Mutation log: a nanobody against a PRC-barrel domain protein

Target, a PRC-barrel domain-containing protein from Xanthomonadales (possibly one domain of a longer chain): MSLTEQLDLKDGETLRVDSSRQTGPLANIDITNYSVLDARGDVVGKVEYTEDMAIKGFKVTHKAVRTDLEGKTVLQKFW

Starting binder, a nanobody numbered straight along its chain, and the first template: QVQLVESGGGLVQAGGSLRLSCAASGFTSSIYRMRWYRQAPGKEREWVAAIYTVNGNTYYADSVKGRFTISRDNAKNTVYLQMNSLKPEDTAVYYCNVKLLDILSSSSYYWGQGTQVTVSA

The predicted pose of the binder on its target:
Amino acid sequence: MSLTEQLDLKDGETLRVDSSRQTGPLANIDITNYSVLDARGDVVGKVEYTEDMAIKGFKVTHKAVRTDLEGKTVLQKFW
Amino acid sequence: QVQLVESGGGLVQAGGSLRLSCAASGFTSSIYRMRWYRQAPGKEREWVAAIYTVNGNTYYADSVKGRFTISRDNAKNTVYLQMNSLKPEDTAVYYCNVKLLDILSSSSYYWGQGTQVTVSA
Repeated sequence: MSLTEQLDLKDGETLRVDSSRQTGPLANIDITNYSVLDARGDVVGKVEYTEDMAIKGFKVTHKAVRTDLEGKTVLQKFW
Repeated sequence: QVQLVESGGGLVQAGGSLRLSCAASGFTSSIYRMRWYRQAPGKEREWVAAIYTVNGNTYYADSVKGRFTISRDNAKNTVYLQMNSLKPEDTAVYYCNVKLLDILSSSSYYWGQGTQVTVSA
């Protein structure tokens, strides 16, 4: 299941990559920060997306935290 | 569909050099991280190097710093790994990996088939 499917994006909302970093002892954790843009291109929220790739088997687990512009968490998903 | 094809592997004597290529196709994103991993017989696959396409920043595992250089051909979705001062412990299958950041499919990681590098003493 994709990040887009896990987020409750409204029609016309898109994600813009703001930053990305890798961490973990084998560079196996990717953290990407997105802005949520409305149909007009204005920022309406943020998403921190964490992907943790297992060293064995390469299975990836996911965490997404969406916040509003005041920094309140409006959605948190793991899969 | 995303495809990654590695090339440039071979047999080389210790102290020698090889240049690996990873040709990527099947996506239109310009925001991604490309990586090299390697796996020696009987060992876990380990990360080697990465490049982030937005700013061109490069990252290396400690075991290869100063010897390996990752670079990118912006005109083609192709990434290179220049391997200098090769040691027998660099012997492995080298895999290319892509992490797409702005195309949010059900899988965000893609792997190539690997290319063998063998470093003789």

Every structure and every binding outcome below was computed; no laboratory affinity measurement supports any of them.

1. Step 1 combined three mutations, R33Y in CDR1, Y52L in CDR2 and Y109V in CDR3. On the template, R33 formed a salt bridge with target D30, hydrogen-bonded to S20 (side chain and backbone) and lay against Q22. Y52 packed on S20, while Y109 hydrogen-bonded to D30 and packed on D30, E51 and V60. Predicted entry for the triple mutant against the template: far worse, so the template stayed as it was. The mutant's interface could not be modelled with confidence, so no replacement contacts can be described. One likely contributor is that tyrosine at 33 cannot supply the positive charge that R33 offered D30, but the three mutations cannot be separated.

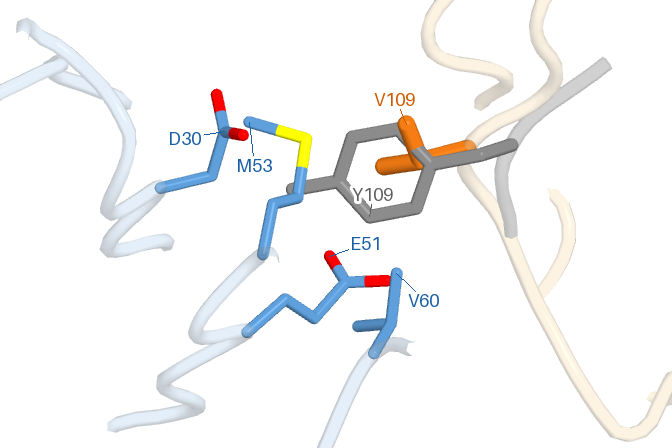
Y109V, with the old side chain in gray, the new one in orange, and target residues D30, E51, M53 and V60 in blue. Throughout, dashed lines are the polar contacts of just the one model drawn; the discussion ignores those that don't recur across predictions.

2. Step 2 paired two neighboring CDR3 mutations, S108D and Y109I. S108 hydrogen-bonded to target E51, and Y109 had the D30, E51 and V60 contacts described above. For the mutant S108D, Y109I, target binding was predicted to be strongly diminished, and the template was kept. Again the new side chains had no reliable modelled placement. Aspartate at 108 would bring a negative charge towards the negative E51, which may have hurt, though the loss of Y109 could account for as much or more.

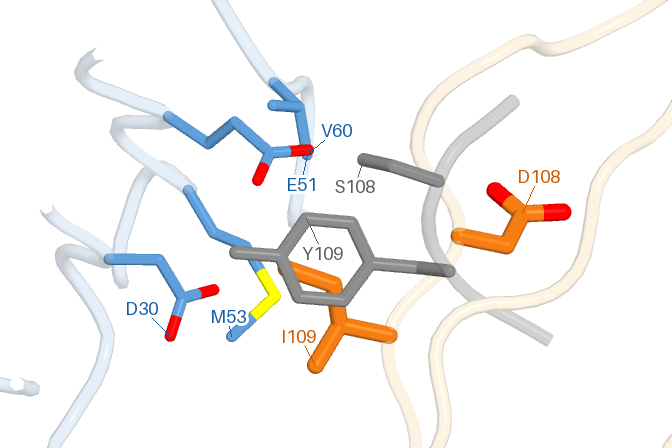
S108D and Y109I beside target residues D30, E51, M53 and V60.

3. Step 3 tried Y52I in CDR2 with Y109H in CDR3. Y52 packed on target S20; Y109 was the residue bonded to D30 and packed against E51 and V60. In this model, the pair appeared to leave the binder worse at binding the target, and the template was retained. The contacts of I52 and H109 were not resolved with any confidence. Histidine keeps an aromatic ring and some polarity but is smaller than tyrosine, so it may have filled the site less well; the share owed to Y52I is unknown.

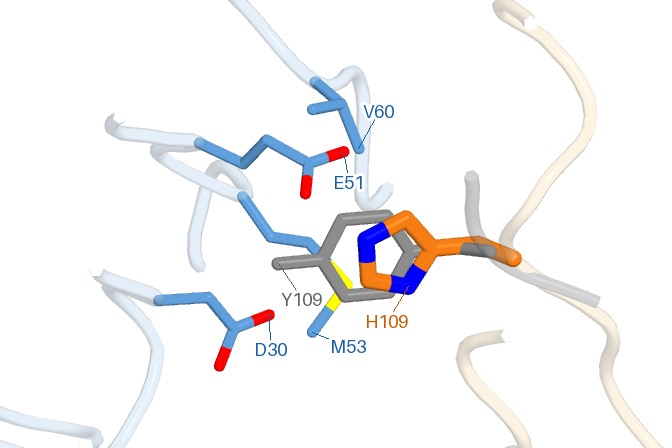
Y109H beside target residues D30, E51, M53 and V60.

4. Step 4 made two CDR3 mutations, L101Q and Y109I. L101 used its backbone to hydrogen-bond to target Y34, and Y109 again held D30 while packing on E51 and V60. L101Q, Y109I vs. the template, predicted binding: a large advantage to the template, which carried on unchanged. No trustworthy pose emerged for either new residue. Isoleucine's side chain cannot hydrogen-bond to D30 as tyrosine's did, a plausible part of the loss, but the effect of glutamine at 101 cannot be told apart from it.

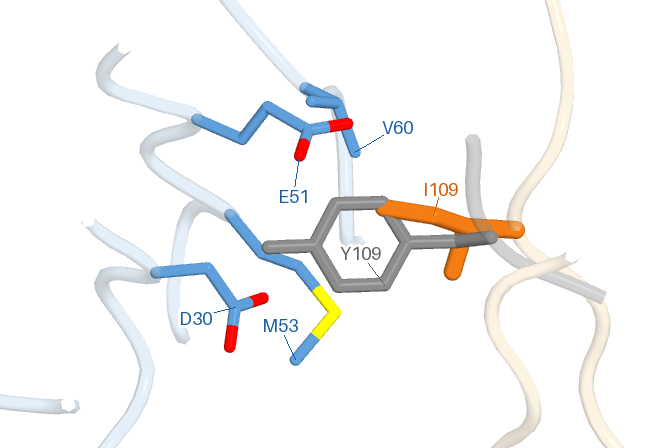
Y109I beside target residues D30, E51, M53 and V60.

5. Step 5 joined Y32L in CDR1 to L101F and S106D in CDR3. Y32 had no lasting target contact, L101 had its backbone bond to Y34, and S106 only grazed M1 and S2. The triple mutation was predicted to spare affinity for the target, coming out about level, so the template was not replaced. In the model, F101 packed on V17 and Y34, D106 hydrogen-bonded to the backbone of M1 and S2 while sitting near the like-charged E5, and L32 made only light contact with S20 and T32. Elsewhere, E44 gained a salt bridge with K56 and Y52 reached R21 and Q22, but I31 lost V17, R33 lost a hydrogen bond to S20 and S108 lost its bond to E51. Gains and losses probably offset each other.

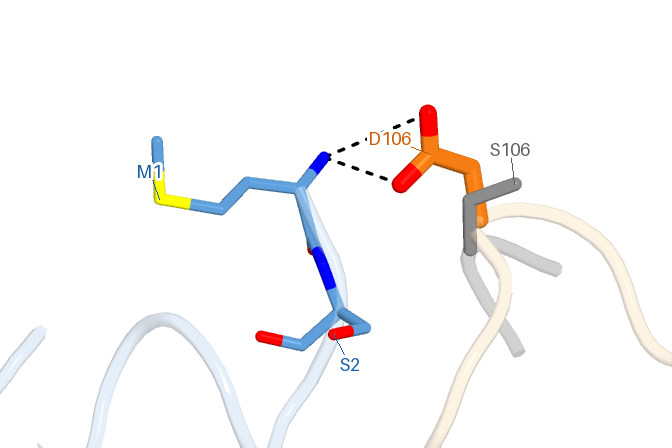
S106D beside target residues M1 and S2.

6. Step 6 combined Y52F in CDR2 with L101V and L104F in CDR3. Y52 packed on target S20, L101 bonded to Y34 through its backbone, and L104 packed on L15. Looking at Y52F, L101V, L104F, the predicted binding verdict was favorable, and the triple mutant became the new template. F52 stayed on S20, V101 lightly touched V17, S20, T32 and Y34, and F104 packed on T4 instead of L15. Away from the mutations, Y37 exchanged its packing on M53 for hydrogen bonds to the backbone of L26 and A27, and I103 came to rest on L3. These new contacts may explain the gain, but no single mutation can claim it.

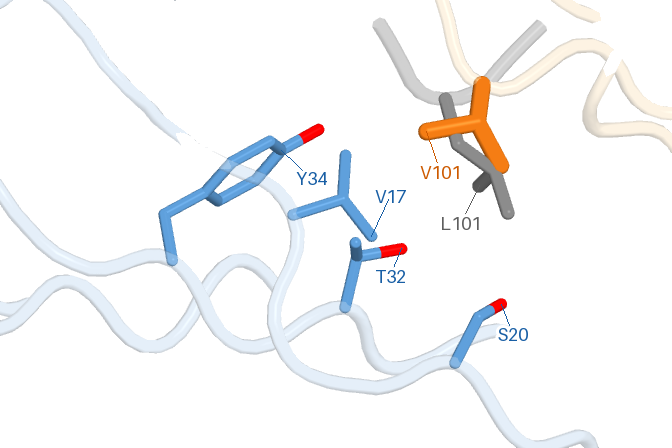
L101V beside target residues V17, S20, T32 and Y34.

7. Step 7 changed two adjacent CDR2 residues, V54L and N55D. Neither V54 nor N55 had a steady contact with the target. Predicted entry for V54L, N55D against the template: better, and both mutations were carried forward. L54 now brushed V17 and D18, while D55 still touched nothing consistently. Leucine's extra bulk may help a little, but contacts this slight do not really explain the result.

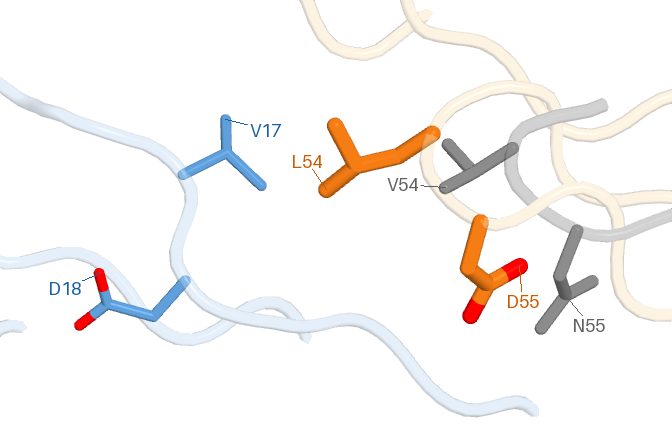
V54L and N55D beside target residues V17 and D18.

8. Step 8 brought together R33Y and R35E in CDR1 and S105A in CDR3. Both arginines formed salt bridges with target D30. R33 also hydrogen-bonded to S20 and packed on R21 and Q22, R35 hydrogen-bonded to Q22 and the backbone of A27, and S105 merely skimmed S2. For this triple mutant, target binding was predicted to be greatly diminished, leaving the template in place. Its interface was too uncertain to read new contacts from. The swap removes two positive charges facing D30 and adds a negative one, which likely accounts for much of the loss.

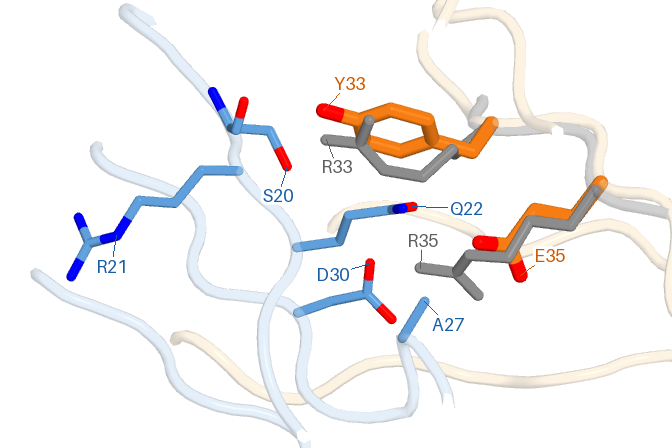
R33Y and R35E, laid onto the earlier design's pose, with target residues S20, R21, Q22, A27 and D30.

9. Step 9 was a single CDR3 mutation, V101F. V101 packed on target Y34. In this model, V101F appeared to leave the binder better at binding the target, and it joined the template. F101 packed on V17, S20 and T32, and R33 shifted its packing from Q22 to S20. The larger aromatic side chain probably covers more of this patch than valine could.

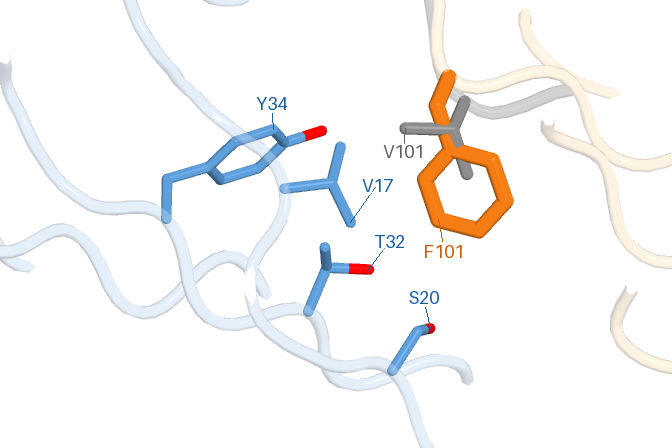
V101F beside target residues V17, S20, T32 and Y34.

10. Step 10 combined R35K in CDR1, L54I in CDR2 and Y109L in CDR3. R35 held D30, Q22 and the A27 backbone, L54 brushed V17 and D18, and Y109 bonded to D30 and packed on D30, E51, M53 and V60. R35K, L54I, Y109L vs. the template, predicted binding: a large advantage to the template, which remained. None of the three new side chains could be placed with confidence. Leucine at 109 has no polar group with which to bond to D30, a probable contributor among three possible ones.

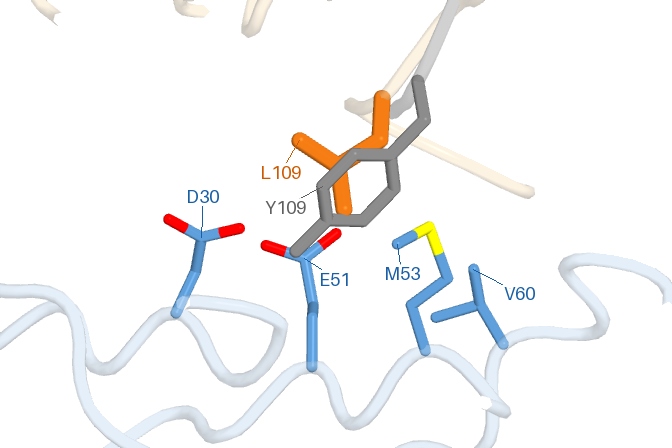
Y109L beside target residues D30, E51, M53 and V60.

11. Step 11 paired R35K with F101L. R35 had its salt bridge to D30 and hydrogen bonds to Q22 and the A27 backbone; F101 packed on V17, S20 and T32. The double mutation was predicted to compromise affinity for the target severely, and the template was kept. Here the new contacts could be read: K35 retained D30 and the A27 backbone but lost Q22, and L101 kept V17 and T32 but lost S20. R33 also gave up its bond to the S20 backbone, though it packed on Q22, and K99 packed on E51. Lysine has fewer hydrogen-bonding groups than arginine, which fits the loss of Q22.

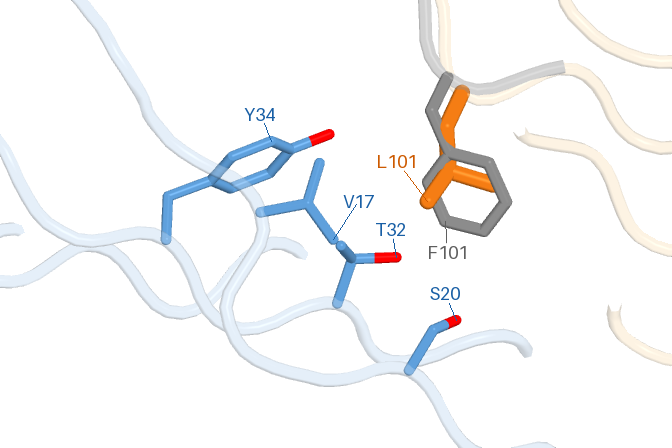
F101L beside target residues V17, S20, T32 and Y34.

12. Step 12 tried R35K again, now with F104P in CDR3. R35 had the same D30, Q22 and A27 contacts, and F104 packed on T4. Looking at R35K, F104P, the predicted binding verdict was strongly unfavorable, and the template stood. The model gave no dependable position for K35 or P104. Proline is smaller than phenylalanine and has no aromatic ring, so contact with T4 may have suffered, alongside any cost of the lysine.

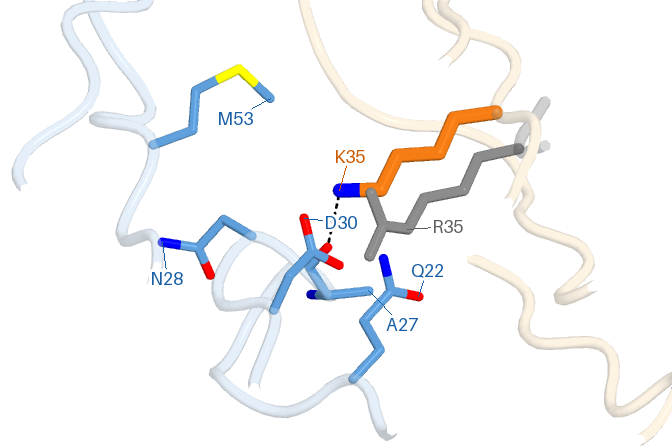
R35K beside target residues Q22, A27, N28, D30 and M53.

13. Step 13 put three mutations into CDR3: F101L, I103F and Y109S. F101 covered V17, S20 and T32. I103 hydrogen-bonded to L3 and T4 through its backbone and packed on L3, T4, L15 and Y34, while Y109 bonded to D30 and packed on D30, E51, M53 and V60. Predicted entry for the triple mutant against the template: far worse, with the template unchanged. No contacts of the new residues could be assigned. Serine is much smaller than tyrosine and would probably leave much of the site at 109 empty, but I103F and F101L may share the blame.

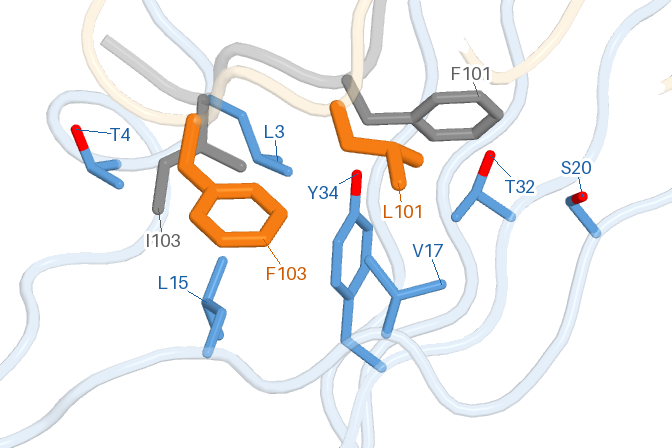
F101L and I103F beside target residues L3, T4, L15, V17, S20, T32 and Y34.

14. Step 14 tested S106D alone. S106 packed on target M1. For mutant S106D, target binding was predicted to be preserved at about the same level, so the template kept its serine. D106 still packed on M1 and gained hydrogen bonds to the backbone of M1 and S2, but its negative charge lay close to that of E5. The repulsion may cancel what the new bonds bring.

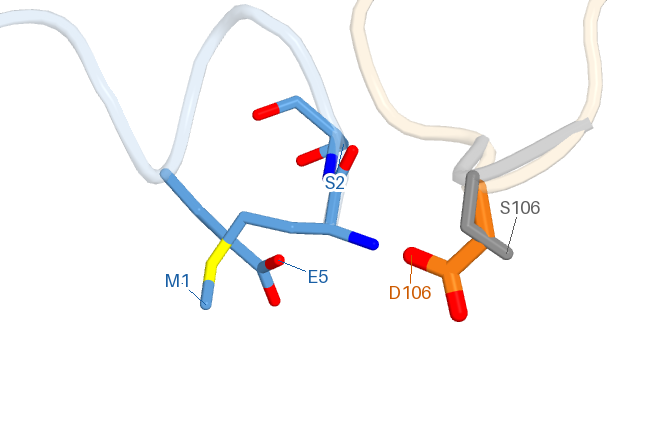
S106D beside target residues M1, S2 and E5.

15. Step 15 joined F101L and F104L to S106D. F101 packed on V17, S20 and T32, F104 on T4, and S106 on M1. In this model, the trio appeared to leave the binder worse at binding the target, and the template was retained. L101 kept only V17, L104 stayed on T4, and D106 made the same bonds to M1 and S2 near E5. R33 moved its packing from S20 to Q22. Since S106D alone was neutral, the leucines are the likelier cause, perhaps through the lost aromatic surface at 101.

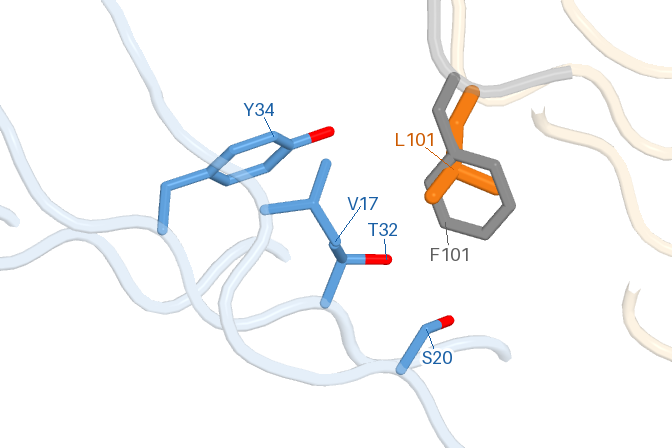
F101L beside target residues V17, S20, T32 and Y34.

16. Step 16 isolated F101L. F101 packed on V17, S20 and T32. F101L vs. the template, predicted binding: advantage to the template, which therefore stayed. L101 touched only V17, R33 again packed on Q22 rather than S20, and R35 lost its hydrogen bond to the A27 backbone. Leucine, smaller and not aromatic, probably covers this patch less fully.

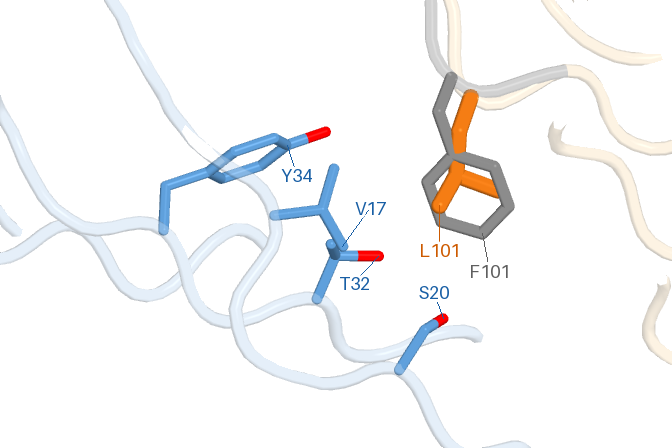
F101L alone beside target residues V17, S20, T32 and Y34.

The best design overall was thus the template set at step 9. It differs from the starting binder by Y52F, V54L, N55D, L101F and L104F, and was predicted to bind far better than the start, with moderate confidence in its modelled interface.

Final design: QVQLVESGGGLVQAGGSLRLSCAASGFTSSIYRMRWYRQAPGKEREWVAAIFTLDGNTYYADSVKGRFTISRDNAKNTVYLQMNSLKPEDTAVYYCNVKLFDIFSSSSYYWGQGTQVTVSA

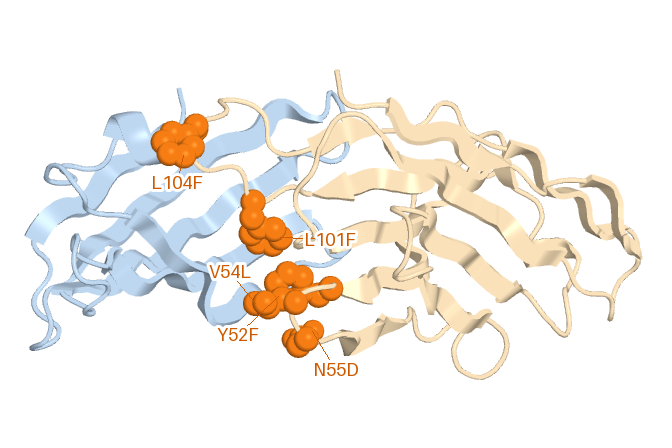
The whole final complex, with the target in pale blue, the binder in pale orange, and the side chains that differ from the start as orange spheres.

What the predictions favor on this target is, first, positive charge facing D30. R33 and R35 both pair with it while hydrogen-bonding to S20, Q22 and the A27 backbone. Tyrosine at 33, and glutamate or lysine at 35, appeared only in combinations that fared far worse. Lysine can keep the D30 salt bridge, so charge alone does not seem to be enough at 35.

Position 109 seems to want tyrosine, which offers both a hydrogen bond to D30 and a broad surface for E51, M53 and V60. Valine, isoleucine, leucine, serine and histidine all came with losses, though never as lone mutations. Nearby, K99 and S108 suit the acidic E51, and another acid at 108 looks risky.

Position 101 has the clearest evidence: phenylalanine over V17, S20 and T32 was favored over both valine and leucine in single swaps. Phenylalanine at 52 and 104 arrived in a successful group, so their separate value is unproven. I103 is best left alone, given its contacts with L3, T4, L15 and Y34, although its one replacement was tested only in company. Position 106 tolerates serine or aspartate equally. The leucine and aspartate at 54 and 55 helped as a pair, for reasons the contacts leave open.